# Notebook: a minibinder against the tyrosine–tRNA ligase of *Clostridium* sp.

Target, tyrosine–tRNA ligase (possibly one domain of it): MSTVPMVSISKDMINANILEILVQTEIVPSKAEGRRLIQQGGLTINEEKISDVNALFNENFLVDGSALVKRGKKKFYKLIVQ

Starting binder: DDRIIRIAERMKRSAKDPDDKESWEKFVRYIREAANTTDRARARDLIDNARLIVDFGPGAPEDPDARELKRLLAELRRRYQ

Predicted structure:
Amino acid sequence: MSTVPMVSISKDMINANILEILVQTEIVPSKAEGRRLIQQGGLTINEEKISDVNALFNENFLVDGSALVKRGKKKFYKLIVQ
Amino acid sequence: DDRIIRIAERMKRSAKDPDDKESWEKFVRYIREAANTTDRARARDLIDNARLIVDFGPGAPEDPDARELKRLLAELRRRYQ
Repeated sequence: MSTVPMVSISKDMINANILEILVQTEIVPSKAEGRRLIQQGGLTINEEKISDVNALFNENFLVDGSALVKRGKKKFYKLIVQ
Repeated sequence: DDRIIRIAERMKRSAKDPDDKESWEKFVRYIREAANTTDRARARDLIDNARLIVDFGPGAPEDPDARELKRLLAELRRRYQ
């Protein structure tokens, strides 16, 4: 049924920097790529483009318990909180 | 695959930011894992992760090595269609 890889963060990270979340979940290989990805408009959460490298995640991104993260043109991850 | 690895190793040597050096190490790992897996979808995913490192690396957009890596990665990915 699911064709999208799931990644998870702990409840303690619900308000963490999105860049930190990307690195911890291995959606990006390092903060360097993550910063450039965000600055160049390559990161979307629930179809909302994230353009601020300092942006924080928050519970409003969770729809039915998950957020859909798009990296670049074709890579999707389902982000859940555990 | 040998030429991809050689270019990546050159990029790693020239990178000044430790985070970029780490990323090029992961690039090499992704390429080697793609060569060793029998799962074609996984191989394509590993190649796409390698491509991200080139697309969002620190170099100029017209860097000949970055252009060559993009070409070689596209060729490699087609083998796993």

Every structure and every change in binding below is computed; none has been measured.

## The end of helix 3 and the loop after it

Round 1 takes the starting binder as the current lead and applies F56Y. Incorporating F56Y is predicted to boost affinity by a large margin, so it becomes the current lead. In the starting binder, F56 sits near the end of helix 3, where its ring packs against the target's R36, L37 and Q40 and its backbone hydrogen-bonds to R36. Y56 keeps all of this and also packs on the target's E33, while the binder's Y30 now packs on P29. Tyrosine keeps the aromatic ring and adds a polar hydroxyl, which probably suits a patch that mixes charged, polar and greasy residues.

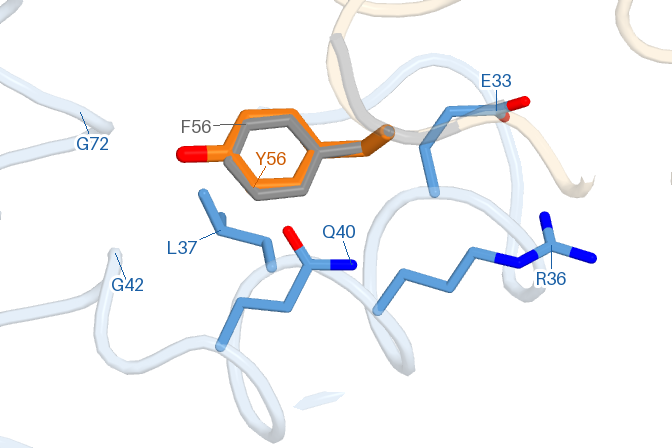
Close-up of F56Y, with the old side chain in gray, the new one in orange and the target's residues, including E33, R36, L37 and Q40, in blue. In every panel, a dashed line is a polar contact in that particular model; a bond that most other predictions lack is treated as absent in the text.

Round 2 tries P58Y on that lead. P58Y vs. the current lead: weaker, by prediction, so the lead stays as it is. P58 lies in the loop after helix 3 and packs on the target's R36. Y58, though larger, makes only marginal contact with R36, and the backbone hydrogen bond from the binder's Y56 to R36 disappears. The likely reason is that the bulkier side chain fits poorly here and disturbs its neighbor at 56.

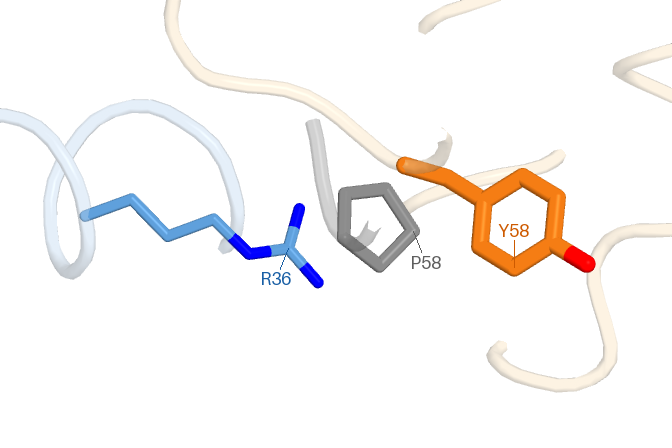
Close-up of P58Y beside the target's R36.

## The middle of helix 3

Round 3 tries I53V. Incorporating I53V is not expected to alter affinity noticeably, and the lead is kept. I53 packs on the target's P29 and E33 from the middle of helix 3. V53 is one carbon shorter and only grazes both residues. Valine is still a greasy, branched side chain, which may be why the thinner contact costs so little in the model.

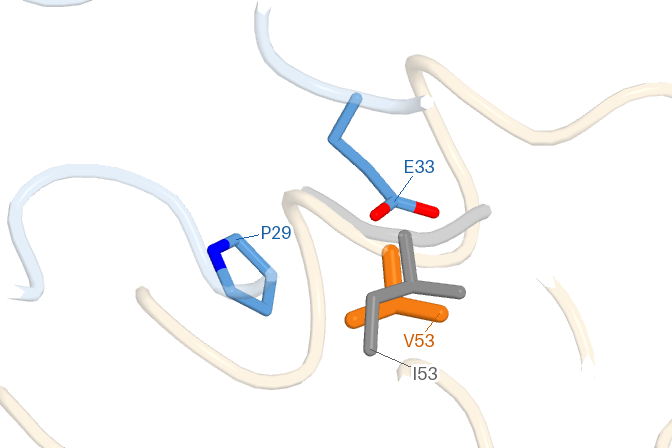
Close-up of I53V with the target's P29 and E33.

Round 4 moves one position back, to L52I. When L52I is applied, contact with the target should weaken, and the lead is unchanged. L52 packs on the target's V28, P29 and R71. I52 holds on to P29 and R71 and picks up E33, but gives up V28. Elsewhere, the binder's Y30 loses P29 and its D48 loses its packing on K75. Isoleucine is as greasy as leucine, so the difference probably lies in shape: the branch sits closer to the backbone.

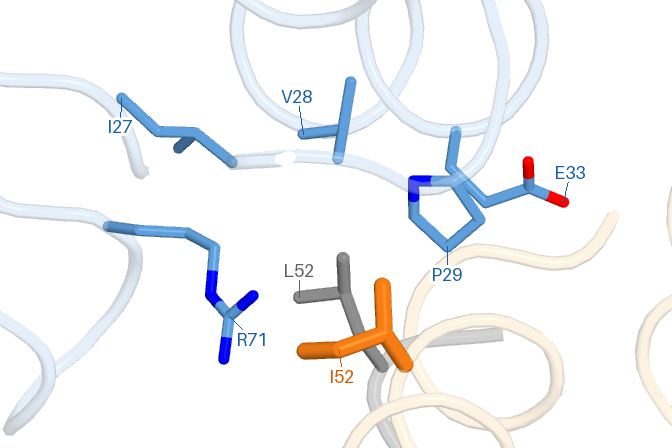
Close-up of L52I with the target's I27, V28, P29, E33 and R71.

Round 5 combines two mutations, L52R/D55T. Shown here is this binder carrying L52R/D55T, which is predicted to underperform the current lead by a wide margin; the lead stands. The model gives no trustworthy placement for the pair, so the new contacts cannot be read. Before the change, L52 packs on the target's V28, P29 and R71, while D55 touches nothing steadily. A positive arginine in place of leucine near the target's R71 would be expected to repel it, but the two mutations are not separated here.

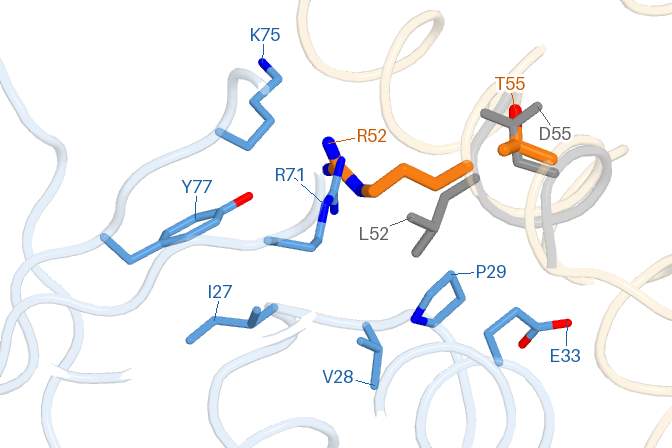
Close-up of L52R/D55T laid onto the earlier design's pose, with target residues including V28, P29, E33, R71 and K75.

## Helix 2 and the loop at G57

Round 6 turns to helix 2 with K26F. In silico, K26F should lower affinity for the target, and the lead is kept. K26 does two jobs at the target's P29: its side chain hydrogen-bonds to the P29 backbone and also packs on the residue. F26 keeps only the packing. The binder's S23 swaps its hydrogen bond from S30 to R36, Y30 lets go of P29, and D19 and Y56 gain packing on A32 and G42. Those gains do not make up the difference in the prediction, plausibly because phenylalanine has no polar group to replace the lysine's hydrogen bond.

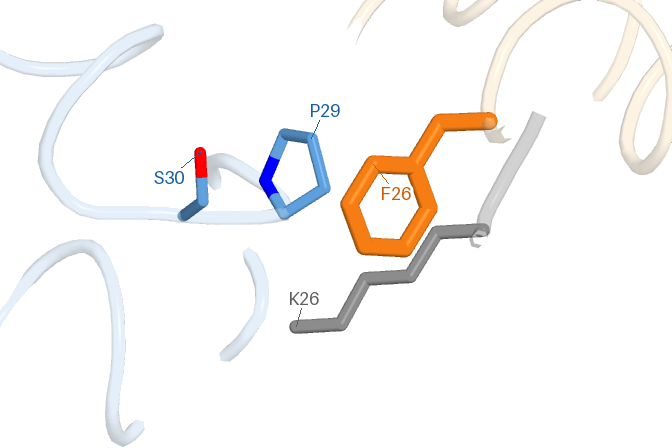
Close-up of K26F with the target's P29 and S30.

Round 7 tries G57K, in the loop after helix 3. Now, when it comes to G57K, predicted binding stays about where it was, and the lead is not replaced. G57 only grazes the target's R36, and K57 makes no steady contact at all. The binder's Y56 loses its packing on E33, yet the forecast hardly moves. With so little contact at 57 to begin with, there is probably little to lose.

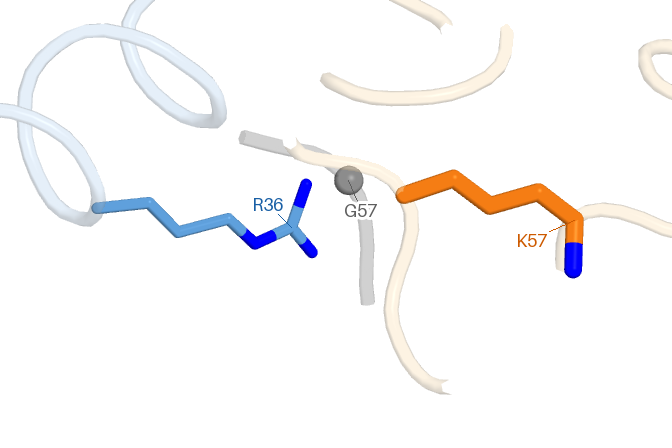
Close-up of G57K beside the target's R36.

## Positions 52 and 53 again, with Y30

Round 8 returns to position 52 with L52M. Incorporating L52M is not expected to alter affinity appreciably, so the lead stays. M52 keeps the packing that L52 has on the target's V28, P29 and R71, and adds L37. Methionine is also greasy, close to leucine in size and flexible, which probably lets it fill the same space.

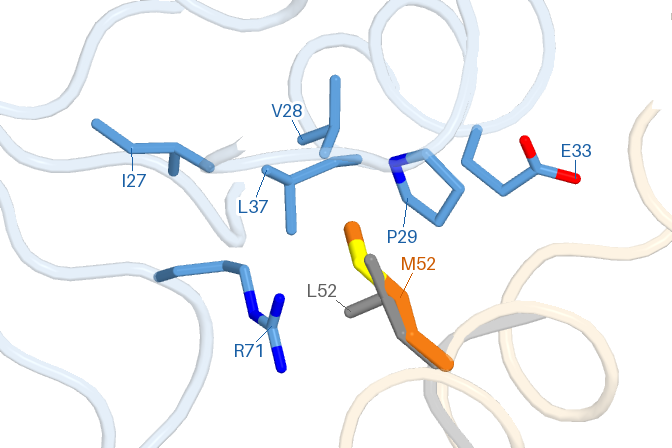
Close-up of L52M with target residues including V28, P29, L37 and R71.

Round 9 joins helix 2 to helix 3 with Y30F/I53H. Y30F/I53H vs. the current lead: far weaker, by prediction, and the lead is retained. Y30 packs on the target's P29, and I53 on P29 and E33. The model places neither replacement reliably, so their contacts are unknown. Histidine is more polar than isoleucine and may suit the surface around P29 less well, but the round cannot say how much of the loss belongs to either mutation.

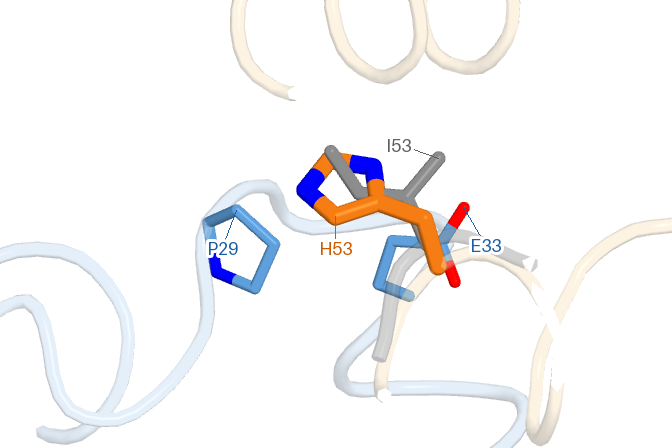
Close-up of I53H, from the Y30F/I53H round, with the target's P29 and E33.

## The acidic positions of helix 3

Round 10 tries D45R. When D45R is applied, contact with the target should weaken severely, and the lead is unchanged. D45 forms a salt bridge with the target's K75. R45 makes no steady contact. The change turns a negative charge into a positive one, so attraction to K75 probably becomes repulsion.

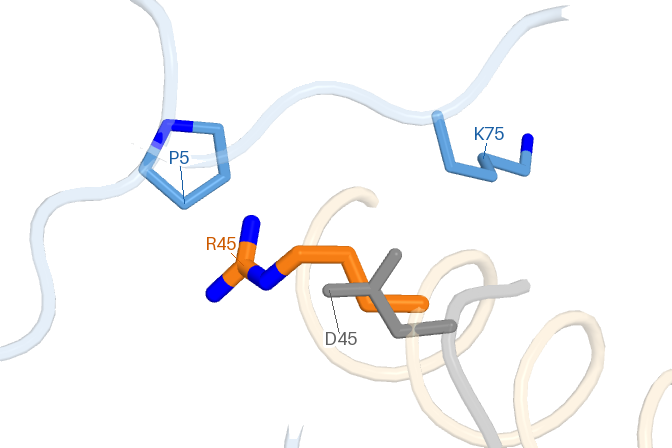
Close-up of D45R with the target's P5 and K75.

Round 11 tries D48Q, one turn along the helix. Shown here is this binder carrying D48Q, which is predicted to fall far short of the current lead; the lead stays. D48 packs on the target's K75 and forms a salt bridge with it. Q48 merely skims R71 and K75. The damage spreads within the binder too: K26 and Y30 lose their packing on P29, and N49 loses its hydrogen bond to R71. Glutamine is polar but uncharged, so it cannot replace the salt bridge, which may be part of the cost.

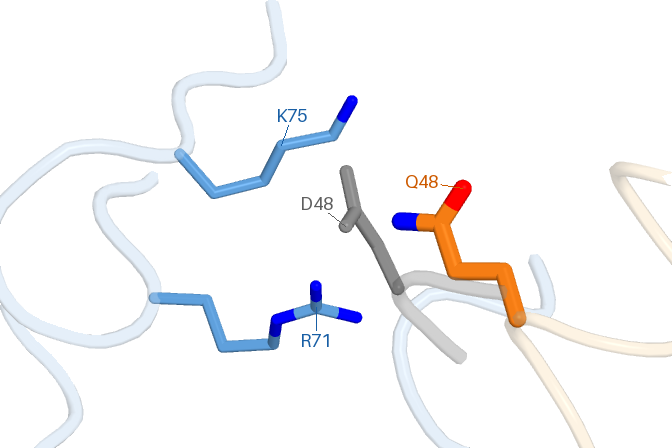
Close-up of D48Q with the target's R71 and K75.

## Positions 53 and 49

Round 12 puts a third side chain at position 53, with I53L. In silico, I53L should lower affinity for the target by a large margin, so the lead is kept. I53 packs on the target's P29 and E33, but L53 has no reliable placement in the model. Leucine has the same size and greasiness as isoleucine, and the contacts do not explain so steep a drop.

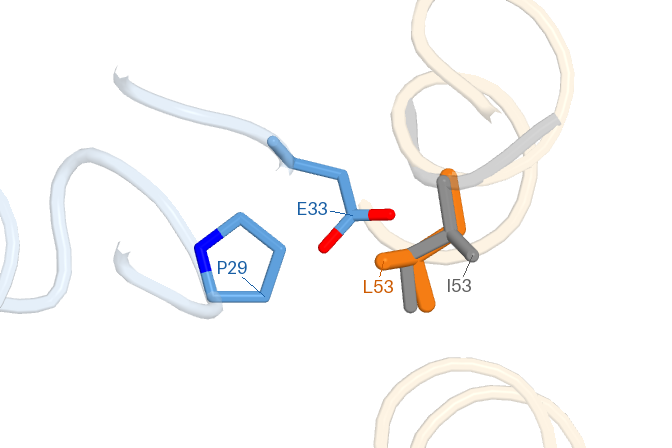
Close-up of I53L with the target's P29 and E33.

Round 13 tries D1M/N49L. Now, when it comes to D1M/N49L, predicted binding gets better, and the pair becomes the current lead. Residue 1, in the loop at the binder's start, has no steady contact with the target before or after. N49, on helix 3, trades its hydrogen bond to the target's R71 for L49's packing on E26 and P29. The binder's R42 gains a salt bridge with E26, while K26 loses its packing on P29 and D48 loses all its contact with K75. Greasy leucine against P29 is a plausible source of the gain, but the two mutations were not tested apart.

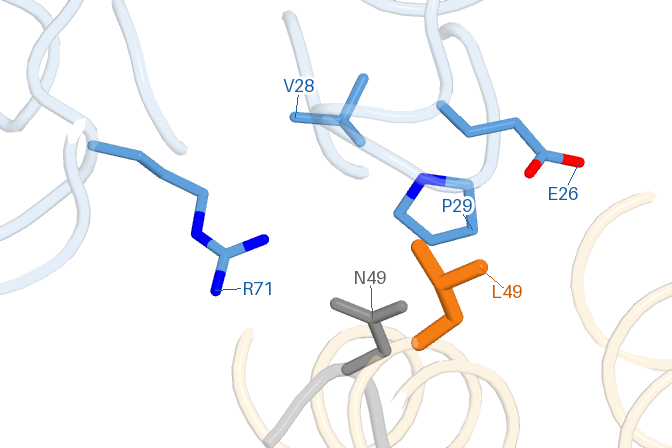
Close-up of N49L, from the D1M/N49L round, with the target's E26, V28, P29 and R71.

## K26 and L52 on the new lead

Round 14 tries K26L. Incorporating K26L is predicted to reduce affinity, and the lead stays. In this lead, K26 hydrogen-bonds to the backbone of the target's P29. L26 packs on P29 instead, and the binder's L49 loses its packing on E26. As with phenylalanine at this position, a greasy side chain touches P29 but cannot make the hydrogen bond, which probably accounts for some of the loss.

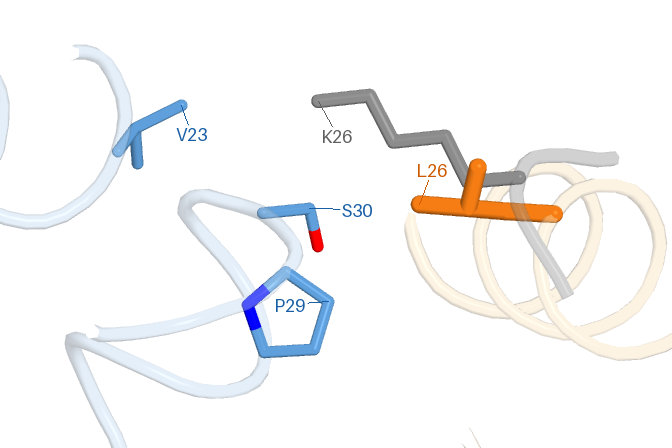
Close-up of K26L with the target's V23, P29 and S30.

Round 15 tries L52F. L52F vs. the current lead: weaker, by prediction, so nothing is carried forward. F52 touches more of the target than L52 does, adding V28, E33 and L37 to P29 and R71. Meanwhile the binder's L49 loses both E26 and P29, and R42 loses its salt bridge with E26. The larger ring probably gains its own contacts at its neighbors' expense.

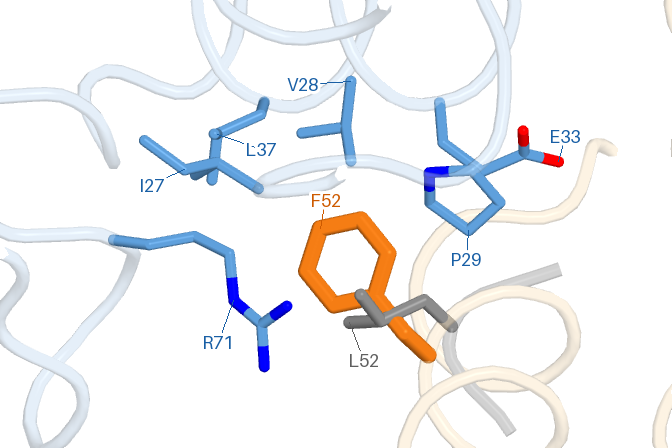
Close-up of L52F with target residues including V28, P29, E33, L37 and R71.

Round 16 repeats that mutation with a partner, L52F/G57Y. When L52F/G57Y is applied, contact with the target should weaken, and the lead is kept. F52 again gains V28 and E33, while Y57 finds no steady contact. The binder's D17 gains a salt bridge with the target's R35 and D19 packs on A32, but R42 and L49 both lose E26. Since L52F is also predicted to be weaker alone, the pair gives no clear reading of G57Y.

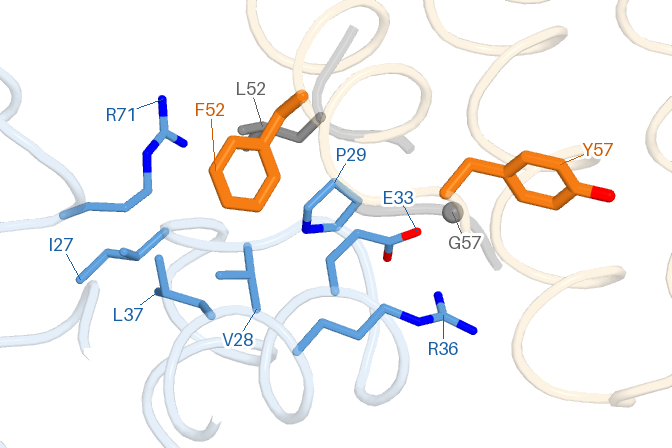
Close-up of L52F/G57Y with target residues including V28, P29, E33, R36 and R71.

## Positions 45, 26 and 56

Round 17 tries D45Q. Shown here is this binder carrying D45Q, which is predicted to outperform the current lead and takes its place. In the lead it replaces, D45 has no steady contact with the target. Q45 hydrogen-bonds to the target's E26, and the binder's Y30 gains a hydrogen bond to the backbone of P29. Glutamine is polar without being charged, so it can probably approach acidic E26 without the repulsion an aspartate would bring.

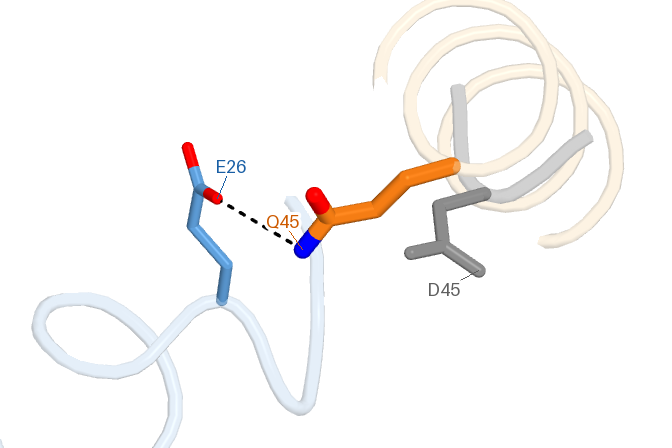
Close-up of D45Q with the target's E26.

Round 18 tests K26L again, now on this lead. In silico, K26L should lower affinity for the target, this time by a large margin, and the lead stands. L26 packs on the target's P29 but loses K26's hydrogen bond to the P29 backbone. Y30's hydrogen bond to the same backbone goes as well, so the site loses two polar contacts, a likely part of the larger penalty.

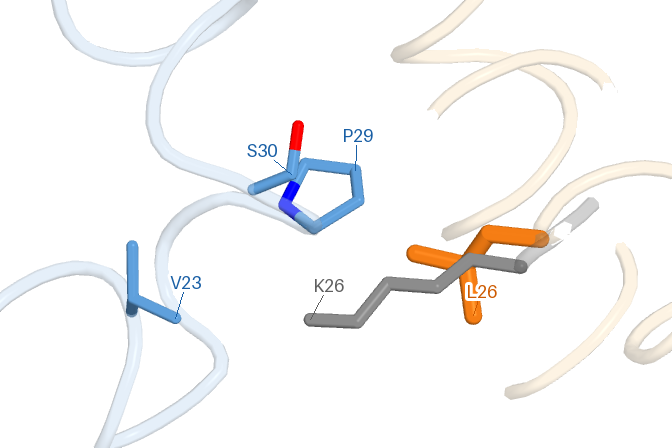
Close-up of K26L on the later lead, with the target's V23, P29 and S30.

Round 19 tries Y56D. Now, when it comes to Y56D, predicted binding gets far worse, and the lead is unchanged. Y56 packs on the target's E33, R36, L37 and Q40, with its backbone hydrogen-bonded to R36. D56 keeps only E33. The binder's I53 also loses E33, and P58 loses R36. Aspartate has no ring to cover the patch, and its negative charge is probably unwelcome beside E33.

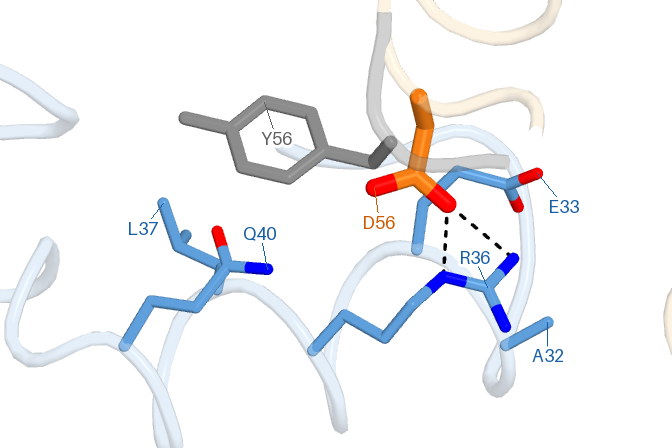
Close-up of Y56D with the target's A32, E33, R36, L37 and Q40.

The best design overall is therefore the lead from round 17, which carries D1M/D45Q/N49L/F56Y and is predicted to bind far better than the starting binder.

Final binder: MDRIIRIAERMKRSAKDPDDKESWEKFVRYIREAANTTDRARARQLIDLARLIVDYGPGAPEDPDARELKRLLAELRRRYQ

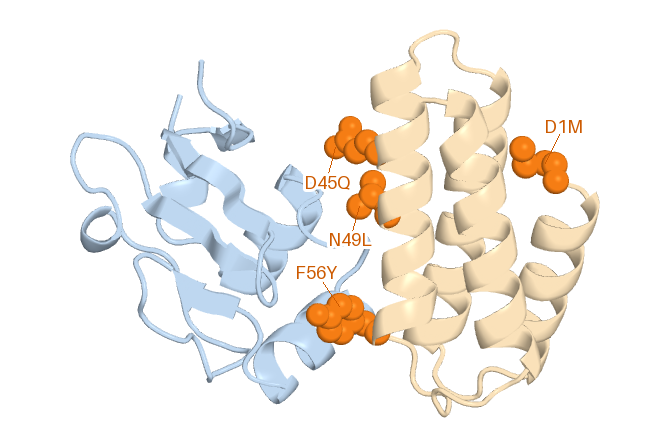
The whole final complex, with the target in pale blue, the binder in pale orange and the side chains that differ from the start as orange spheres.

## What this target wants from a binder

The predictions favor a binder whose helix 3 covers the target's P29 and the stretch from E33 to Q40, with helix 2 adding polar contacts beside it.

Position 56 wants an aromatic ring, and tyrosine is favored over phenylalanine; aspartate is strongly disfavored. Position 52 wants a flexible, greasy side chain: leucine and methionine look equivalent, while isoleucine and phenylalanine look weaker. Arginine there is also discouraged, though it was tried only alongside D55T. Position 53 accepts isoleucine or valine but not leucine, for reasons the contacts leave open.

Position 26 favors lysine, which reaches the backbone of P29; the greasy replacements tried there all look worse. Near the target's E26, glutamine at 45 is favored, and leucine at 49 is promising, though its benefit is not separated from D1M.

Charge needs care. Arginine at 45 is strongly disfavored in the setting where aspartate pairs with K75. Replacing D48 with glutamine looks costly in that same setting, but the later leads do without the contact between D48 and K75, so that salt bridge does not seem essential. In the loop, proline at 58 is favored over tyrosine, while position 57 offers little to gain: lysine there changes almost nothing.